User: The target is the rod shape-determining protein from Chloroflexota: MFGKQIGIDLGTVNVIVCVRGKGVVLNEPSVVAYSISDESILAVGSEARAMLGRTPETIEVARPMRDGVIADFRITERMLQYFIRKLCSRLERRPEVMISVPVGVTSVESRAVRDAALQAGARIAYLVPEPLAAALGANHCCIGK

The starting design is a 68-residue minibinder: SRAEVRAQVLYAEIMFEALFEEIKKSRALLESVRKLVAYLRREMREEGLDDQELKDKLDEMERLVDAQ

Backbone model:
């Protein structure tokens, strides 16, 4: 086995990342702060949520997934890549990733999410149905919304 | 496909292990996991996925749920 196996719940409220044998390694609000000019990620999760209403007009704070759809597709891809790269930079290298996305995501968007994970360093990426994440209570692990 | 079902079983096992301390606090979540295990066993049968490691993972999840 040449890499970690990782489960990711890309929830509309929280993103939860679990690594086999390590448990929950990330549980953050699905919020992103980014530069409007080049879409570079400045902050994600709690840090980004704390920036709401306090940023210059060159910075946008947004929830990229809403109401069962990807509201900002490119930002969702960048958020996913940010998390995967963060995990890969520490230890390993080409993890196998299983990703749960909201039900309303189209087949085109699903393929793009998978491709974004591969570009960020995943060796293999699969999407799993959102009901699996719900059945495991992933969305109940968040505090405050 | 078999690969998709395998991915679902692995996802379920990884997330269950990570979230079990929260799951066990809720009768509804414990029952939801039990139903998920049954669903994944059925999907494995329908795809002809005969993998003992995956079956063992589902067995362990069910055992932990039943012990609560």
């Amino acid at each position: 086995m040449f890499g970690k196996q990782i489960g990711i719940d890309l929830g509309t409220v929280n993103v939860i990342v679990c690594v086999r044998g390590k448990g929950v390694v990330l549980n953050e609000p699905s919020v992103v702060a980014y530069s409007i000019s080049d879409e570079s990620i400045l902050a994600v999760g709690s840090e980004a949520r704390a920036m709401l209403g306090r940023t210059p007009e060159t910075i946008e704070v947004a929830r990229p997934m809403r109401d069962g759809v990807i509201a900002d597709f490119r930002i969702t891809e960048r958020m996913l890549q940010y998390f995967i790269r963060k995990l890969c930079s520490r230890l390993e290298r080409r993890p196998e990733v299983m990703i749960s996305v909201p039900v309303g995501v189209t087949s085109v968007e699903s393929r793009a999410v998978r491709d974004a994970a591969l570009q960020a360093g995943a060796r293999i990426a699969y999407l799993v149905p959102e009901p699996l994440a719900a059945a495991l209570g992933a969305n109940h692990c968040c505090i405050g919304k | 496909s078999r690969a998709e079902v395998r991915a679902q079983v692995l996802y379920a096992e990884i997330m269950f292990e990570a979230l079990f301390e929260e799951i066990k606090k809720s009768r509804a979540l414990l029952e939801s996991v039990r139903k998920l295990v049954a669903y994944l066993r059925r999907e494995m049968r329908e795809e002809g996925l005969d993998d003992q490691e995956l079956k063992d993972k589902l067995d362990e999840m069910e055992r932990l749920v039943d012990a609560q």

How does it sit?

Reply: The structures and binding outcomes here all come from computation, not measurement. The binder's first helix lies across the target's strands and a neighbouring helix. Binder Tyr11, Ile14 and Met15 cover a largely nonpolar patch including target Gly7, Cys18, Met98 and Leu136, while binder Arg6 and Glu13 form salt bridges with target Glu96 and Arg20. The second helix meets target residues 132 to 137, and the third approaches target Arg20.

User: Call the best design so far the incumbent, and apply each set of mutations to that binder. True or false: with leucine in place of Tyr11 and tyrosine in place of Ser32, it no longer binds as well.

Reply: True, predicted binding is far weaker, with no reliable pose. Tyr11 spans target Gly7, Met98, Ser100 and Val128, and Ser32 hydrogen-bonds to the backbone of target Ala135. Leucine may underfill the first site, or tyrosine crowd the second.

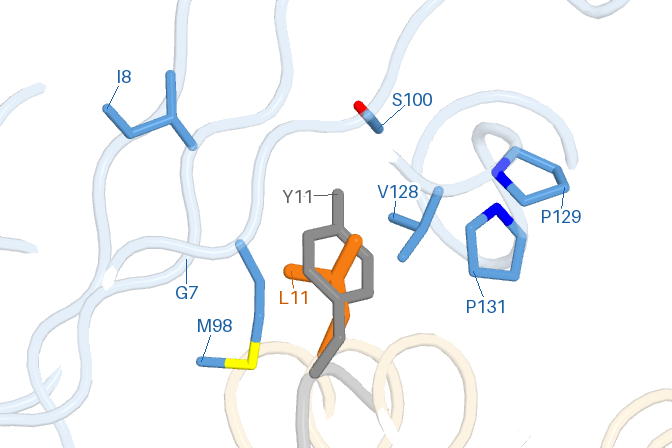
Leucine in place of Tyr11 near target Met98 and Val128, with old side chains gray, new ones orange and target residues blue. Only one of the repeated predictions is pictured each time, with dashes for its possible hydrogen bonds; the discussion ignores those that don't recur across predictions.

User: Do asparagine in place of Leu10 and methionine in place of Ser32 leave binding intact?

Reply: No, the prediction is much worse. Asn10 gains a hydrogen bond to target Arg20, but Met32 loses serine's hold on target Ala135, and binder Phe16, Leu19 and Ile23 come away from target Leu136 and Ala138. Bulk at 32 may prise that edge open.

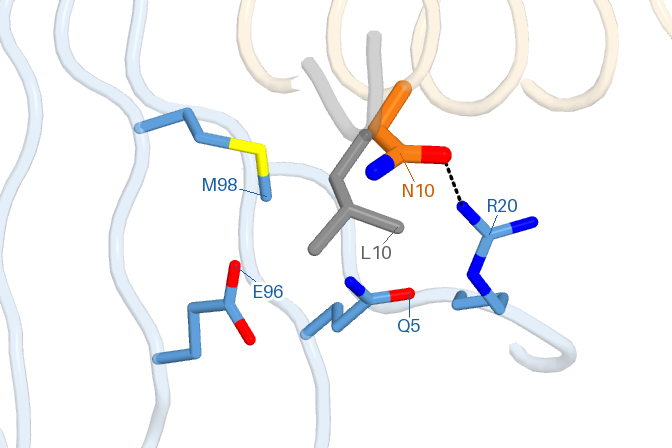
Asparagine in place of Leu10, near target Gln5 and Arg20.

User: Do serine in place of Met15 and methionine in place of Leu36 impair binding?

Reply: Yes, severely in the model, which finds no convincing pose. Met15 reaches target Gly7, Cys18 and Leu136, a nonpolar span that serine probably cannot fill. Leu36's fit against the target helix may also suffer.

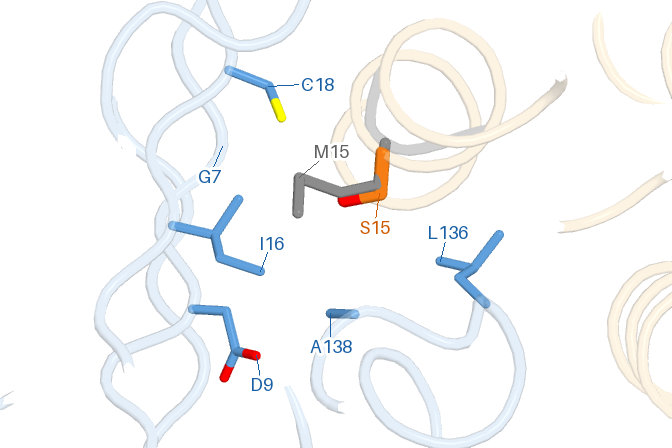
Serine in place of Met15, overlaid on the incumbent's pose near target Cys18 and Leu136.

User: Is the variant with glutamine in place of Leu10, tyrosine in place of Glu13 and lysine in place of Met15 better, worse or the same?

Reply: Far worse, as predicted, with no settled pose. Lysine would bring a charge into Met15's nonpolar site, and tyrosine cannot keep Glu13's salt bridge. Leu10 only grazes the target.

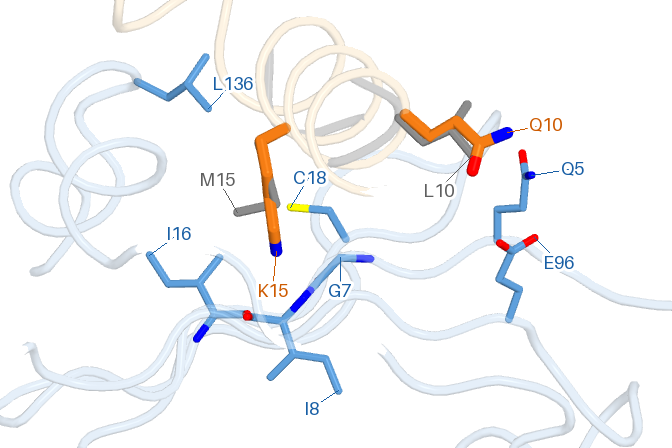
Lysine in place of Met15 and glutamine in place of Leu10, overlaid near target Gln5 and Cys18.

User: True or false: with glutamine in place of Glu13 and asparagine in place of Ala18, the binder falls short of the incumbent.

Reply: True, it is expected to bind far less well, and its placement is uncertain. Binder Ala18 nestles against target Cys18 and Gly23, where asparagine may not fit. Glutamine also removes the charge pairing with target Arg20.

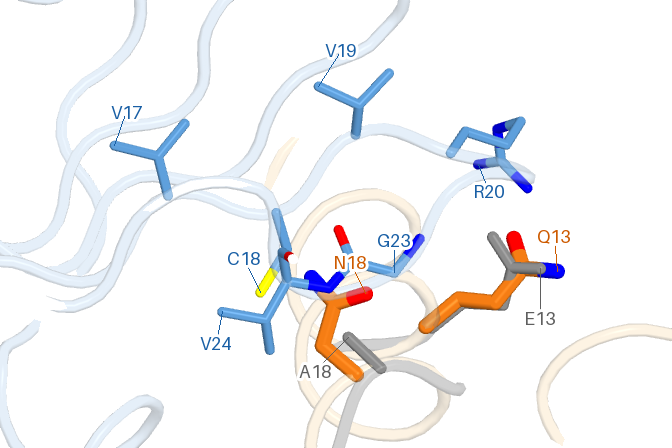
Asparagine in place of Ala18 and glutamine in place of Glu13, overlaid near target Arg20 and Gly23.

User: Do glycine in place of Ser32 and leucine in place of Lys57 leave binding intact?

Reply: Yes, and predicted binding improves, so both carry forward. Leucine removes a positive charge beside target Arg20, plausibly easing repulsion. Glycine gives up the hydrogen bond and only brushes target Ala135, while binder Glu22 gains contact with target Cys141. Either mutation could be responsible.

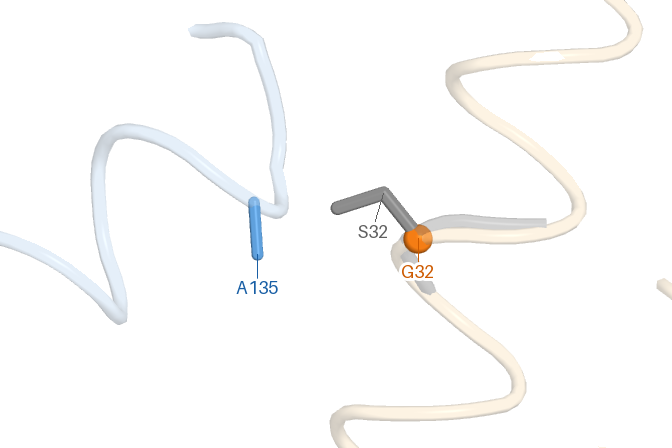
Glycine in place of Ser32, beside target Ala135.

User: Do aspartate in place of Phe16 and alanine in place of Leu19 impair binding?

Reply: Yes, the modelled loss is large, leaving no dependable pose. Phe16 and Leu19 cover target Leu136 and Ala138, and a charge and a lone methyl group are probably poor substitutes on that greasy surface.

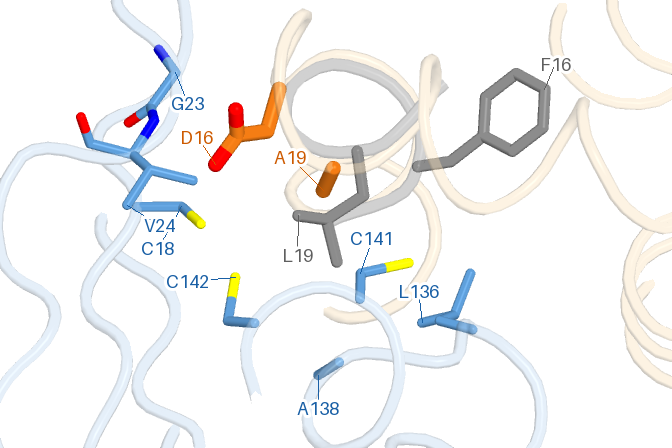
Aspartate in place of Phe16 and alanine in place of Leu19, overlaid near target Leu136 and Ala138.

User: Is the variant with phenylalanine in place of Tyr11, glycine in place of Ala18 and isoleucine in place of Leu29 better, worse or the same?

Reply: Better in the prediction, and all three join the incumbent. Phe11 keeps most of tyrosine's contacts, trading target Leu136 for Leu132. Ile29 sits more firmly on target Gly137. Gly18 makes little contact but may let the helix settle closer, since binder Met15 and Glu17 now reach target Ile16 and Gly21, although binder Ile14 and Glu22 lose contacts.

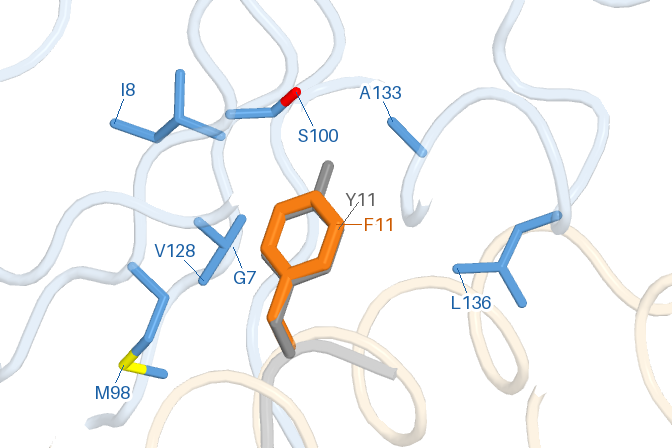
Phenylalanine in place of Tyr11, among target Gly7, Met98 and Val128.

User: True or false: with tryptophan in place of Glu13 and proline in place of Glu21, the binder no longer matches the incumbent.

Reply: False; it is predicted to bind better, and both are kept. Glu13 by now has no lasting target contact, whereas Trp13 rests on target Arg20, and aromatic rings pair well with arginine. Binder Ile14 also regains target Ile6. Position 21 stays clear of the target, so contacts don't reveal proline's role.

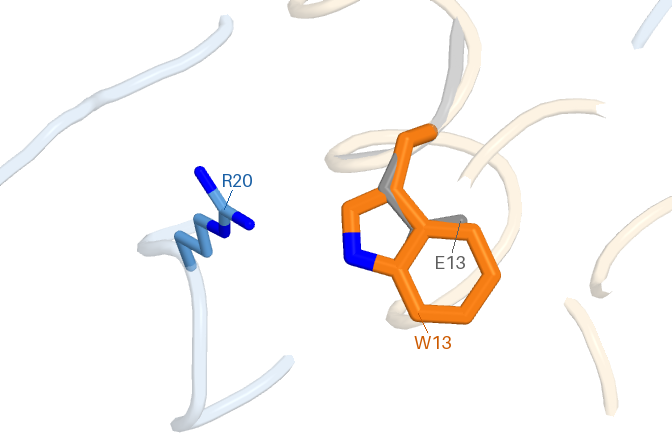
Tryptophan in place of Glu13, beside target Arg20.

User: Do threonine in place of Phe11, asparagine in place of Ala28 and glutamine in place of Leu57 leave binding intact?

Reply: No, computed binding falls sharply. Of the ring's broad footprint, Thr11 retains only target Val128, likely leaving a hollow. Gln57 and Trp13 both loosen from target Arg20, and position 28 makes no steady contact either way.

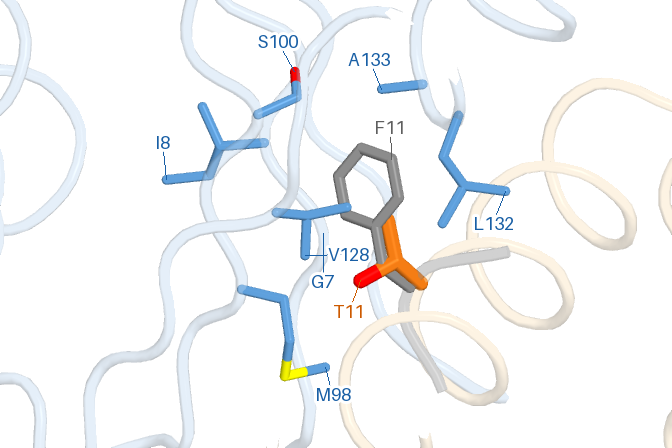
Threonine in place of Phe11, near target Met98 and Val128.

User: Do glutamate in place of Ala7 and glutamine in place of Met15 impair binding?

Reply: Yes, heavily according to the model, and no clear pose emerges. Glutamine is about methionine's length but polar, which may ill suit target Ile16, Cys18 and Leu136. Glutamate also adds bulk and charge where Ala7 meets target Tyr126.

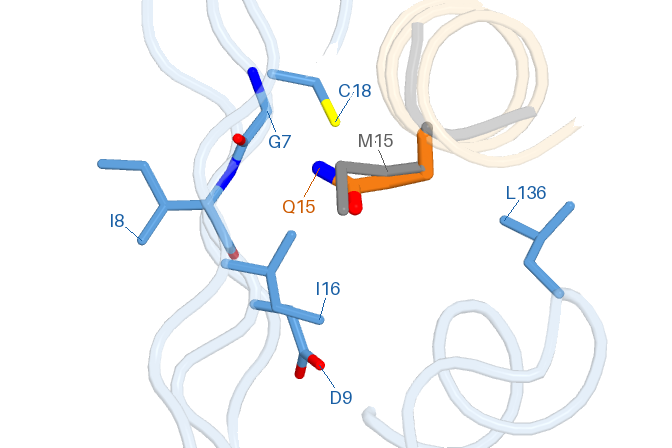
Glutamine in place of Met15, overlaid near target Ile16 and Leu136.

User: Is the variant with tyrosine in place of Phe11 and methionine in place of Leu57 better, worse or the same?

Reply: About the same by prediction, so the incumbent stays. Tyr11 adds target Ile8 and Leu136 to the ring's contacts, while Met57 and Trp13 slip from target Arg20. These changes may offset each other, but either ring seems acceptable at 11.

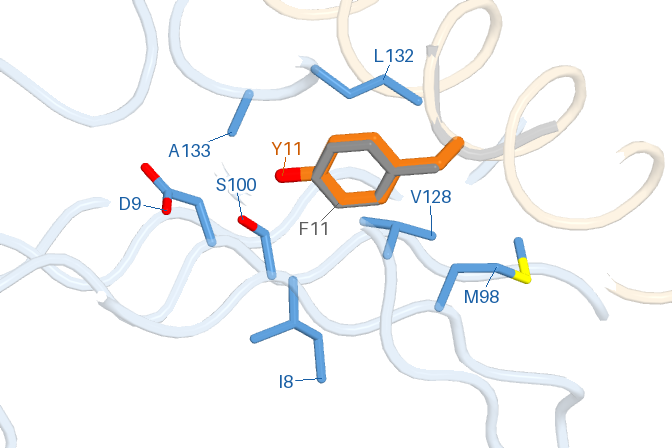
Tyrosine in place of Phe11, among target Ile8, Met98 and Ser100.

User: True or false: with tryptophan in place of Ala7 and serine in place of Ile14, the binder no longer binds as well.

Reply: True, modelled binding is far poorer, without a trustworthy pose. Serine probably cannot reproduce Ile14's packing across target Gln5, Ile6, Cys18 and Arg20, and tryptophan may collide with target Tyr126.

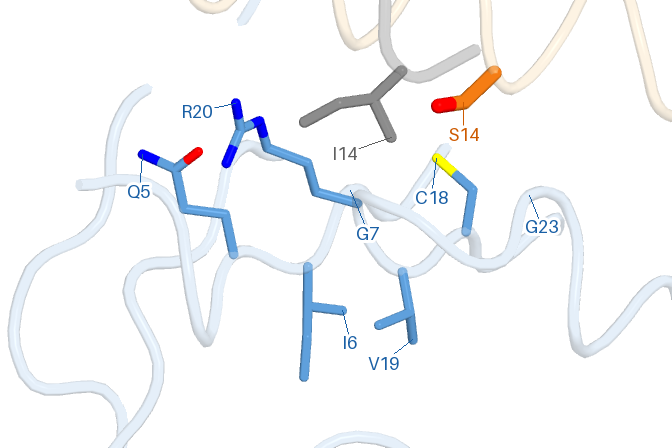
Serine in place of Ile14, overlaid near target Gln5, Cys18 and Arg20.

User: Do leucine in place of Arg6 and isoleucine in place of Phe16 leave binding intact?

Reply: No, predicted binding is weaker. Leu6 forfeits the salt bridge to target Glu96, a plausible cause, since Ile16 still touches target Leu136. Elsewhere, binder Leu19 gains target Val24 and binder Leu36 loses target Ala135.

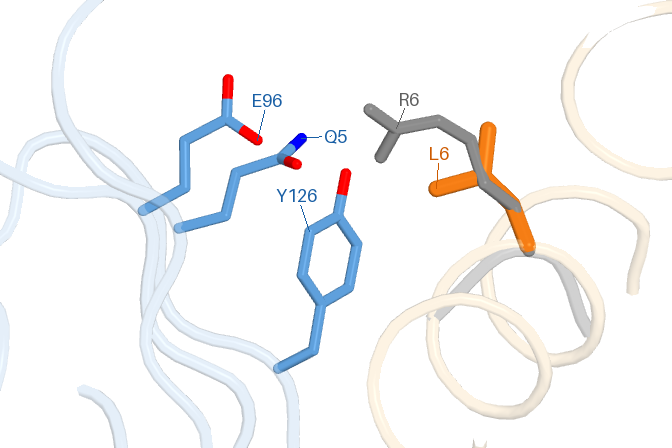
Leucine in place of Arg6, near target Glu96 and Tyr126.

User: Do serine in place of Ala3 and tryptophan in place of Ile14 impair binding?

Reply: Yes, the expected loss is large, and the pose is unresolved. Ala3 only skims target Tyr126, so the likelier cause is tryptophan overfilling Ile14's site against the target's strands.

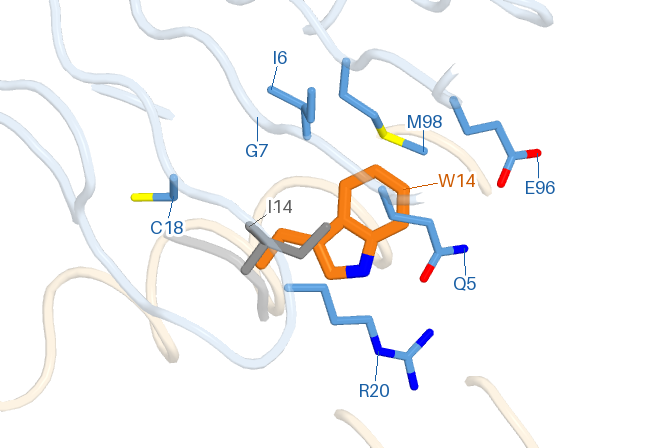
Tryptophan in place of Ile14, overlaid near target Gln5, Cys18 and Met98.

User: Is the variant with isoleucine in place of Leu10, valine in place of Ile14 and tyrosine in place of Phe16 better, worse or the same?

Reply: Much worse in the model, though each mutation is conservative. Ile10 adds target Met98, but the shorter Val14 loses target Gln5 and Ile6 while picking up Val19. Tyr16 hardly reaches target Leu136, and binder Met15 loses target Ile16. Exact shape seems to matter here.

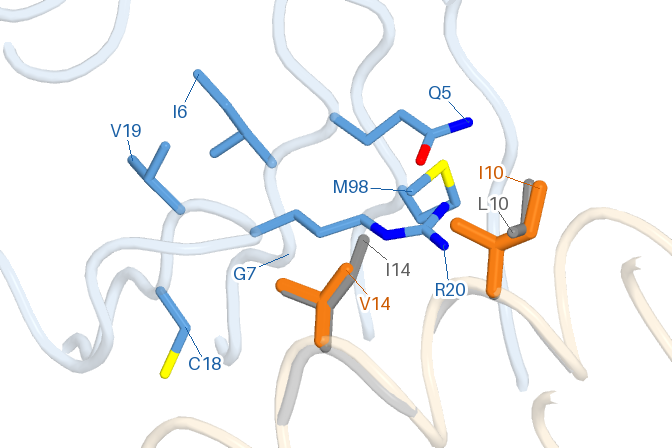
Valine in place of Ile14 and isoleucine in place of Leu10, near target Gln5, Cys18 and Met98.

User: True or false: with arginine in place of Phe11 and phenylalanine in place of Met15, the binder falls behind the incumbent.

Reply: True, it is predicted to be far behind, with no credible pose. Arginine would bury a charge in the ring's largely nonpolar site, and rigid phenylalanine may not follow methionine's path between target Cys18 and Leu136.

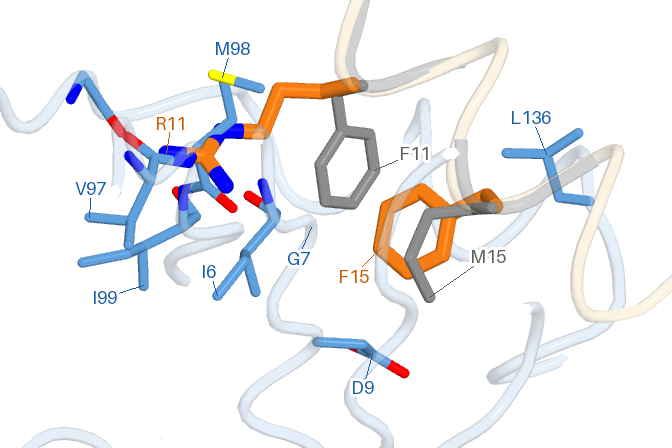
Arginine in place of Phe11 and phenylalanine in place of Met15, overlaid near target Gly7, Met98 and Leu136.

User: Do methionine in place of Ile29 and alanine in place of Glu31 leave binding intact?

Reply: Yes, computed binding is essentially unchanged, and the incumbent remains. Met29 exchanges isoleucine's packing on target Gly137 and His140 for glancing contacts, which suggests a forgiving edge. Neither residue at 31 engages the target.

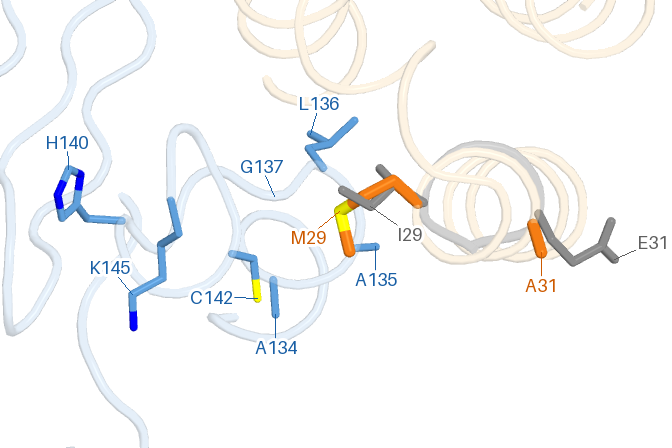
Methionine in place of Ile29 and alanine in place of Glu31, near target Gly137 and His140.

User: Do phenylalanine in place of Arg6 and glutamate in place of Phe16 impair binding?

Reply: Yes, predicted binding drops steeply, and no firm pose is found. Phenylalanine cannot form the salt bridge to target Glu96, and glutamate would set a charge against target Leu136. Both may contribute.

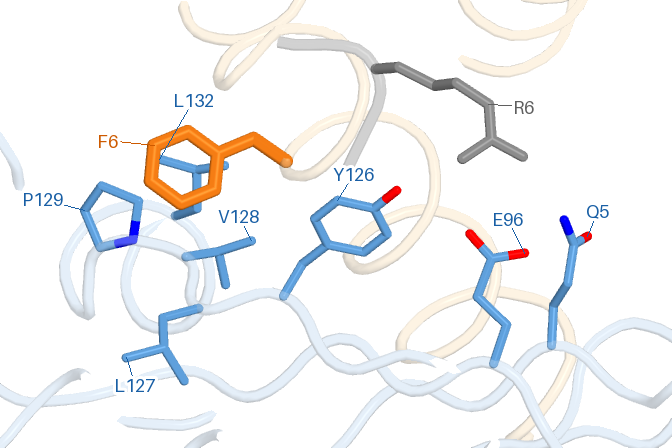
Phenylalanine in place of Arg6, overlaid near target Glu96 and Tyr126.

User: Which design is best overall, and what does this target want?

Reply: The best carries Phe11, Trp13, Gly18, Pro21, Ile29, Gly32 and Leu57. It has a confidently modelled interface and is predicted to bind far better than the start: SRAEVRAQVLFAWIMFEGLFPEIKKSRAILEGVRKLVAYLRREMREEGLDDQELKDLLDEMERLVDAQ

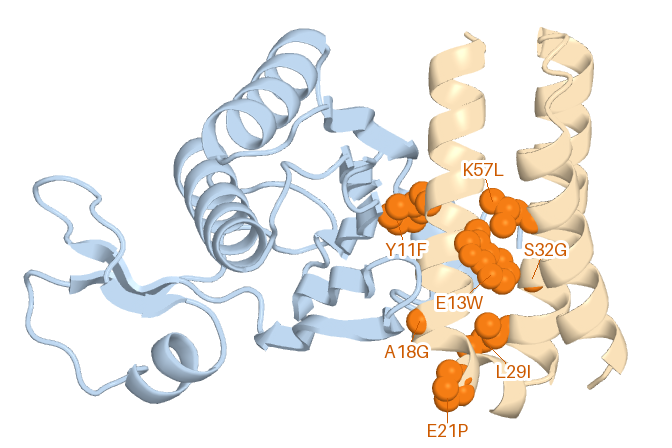
The final complex, with the target pale blue, the binder pale orange and side chains that differ from the start as orange spheres.

Because mutations come in groups, individual preferences are inferences. The predictions favor a closely fitted nonpolar core on the binder's first helix: phenylalanine or tyrosine at 11 over target Met98 and Val128, isoleucine at 14 against the strands, and methionine at 15 between target Cys18 and Leu136. Phe16, Leu19 and Leu36 extend that cover around target Leu136 and Ala138.

At the rim, they favor Arg6 paired with target Glu96, and tryptophan at 13 and leucine at 57 against target Arg20, which also forms a salt bridge with binder Glu53. Positions 7, 18 and 32 appear to need small residues, while 29 accepts isoleucine or methionine. They disfavor charged or polar replacements in the core, resizing Ile14, bulk at those close approaches, and positive charge beside target Arg20.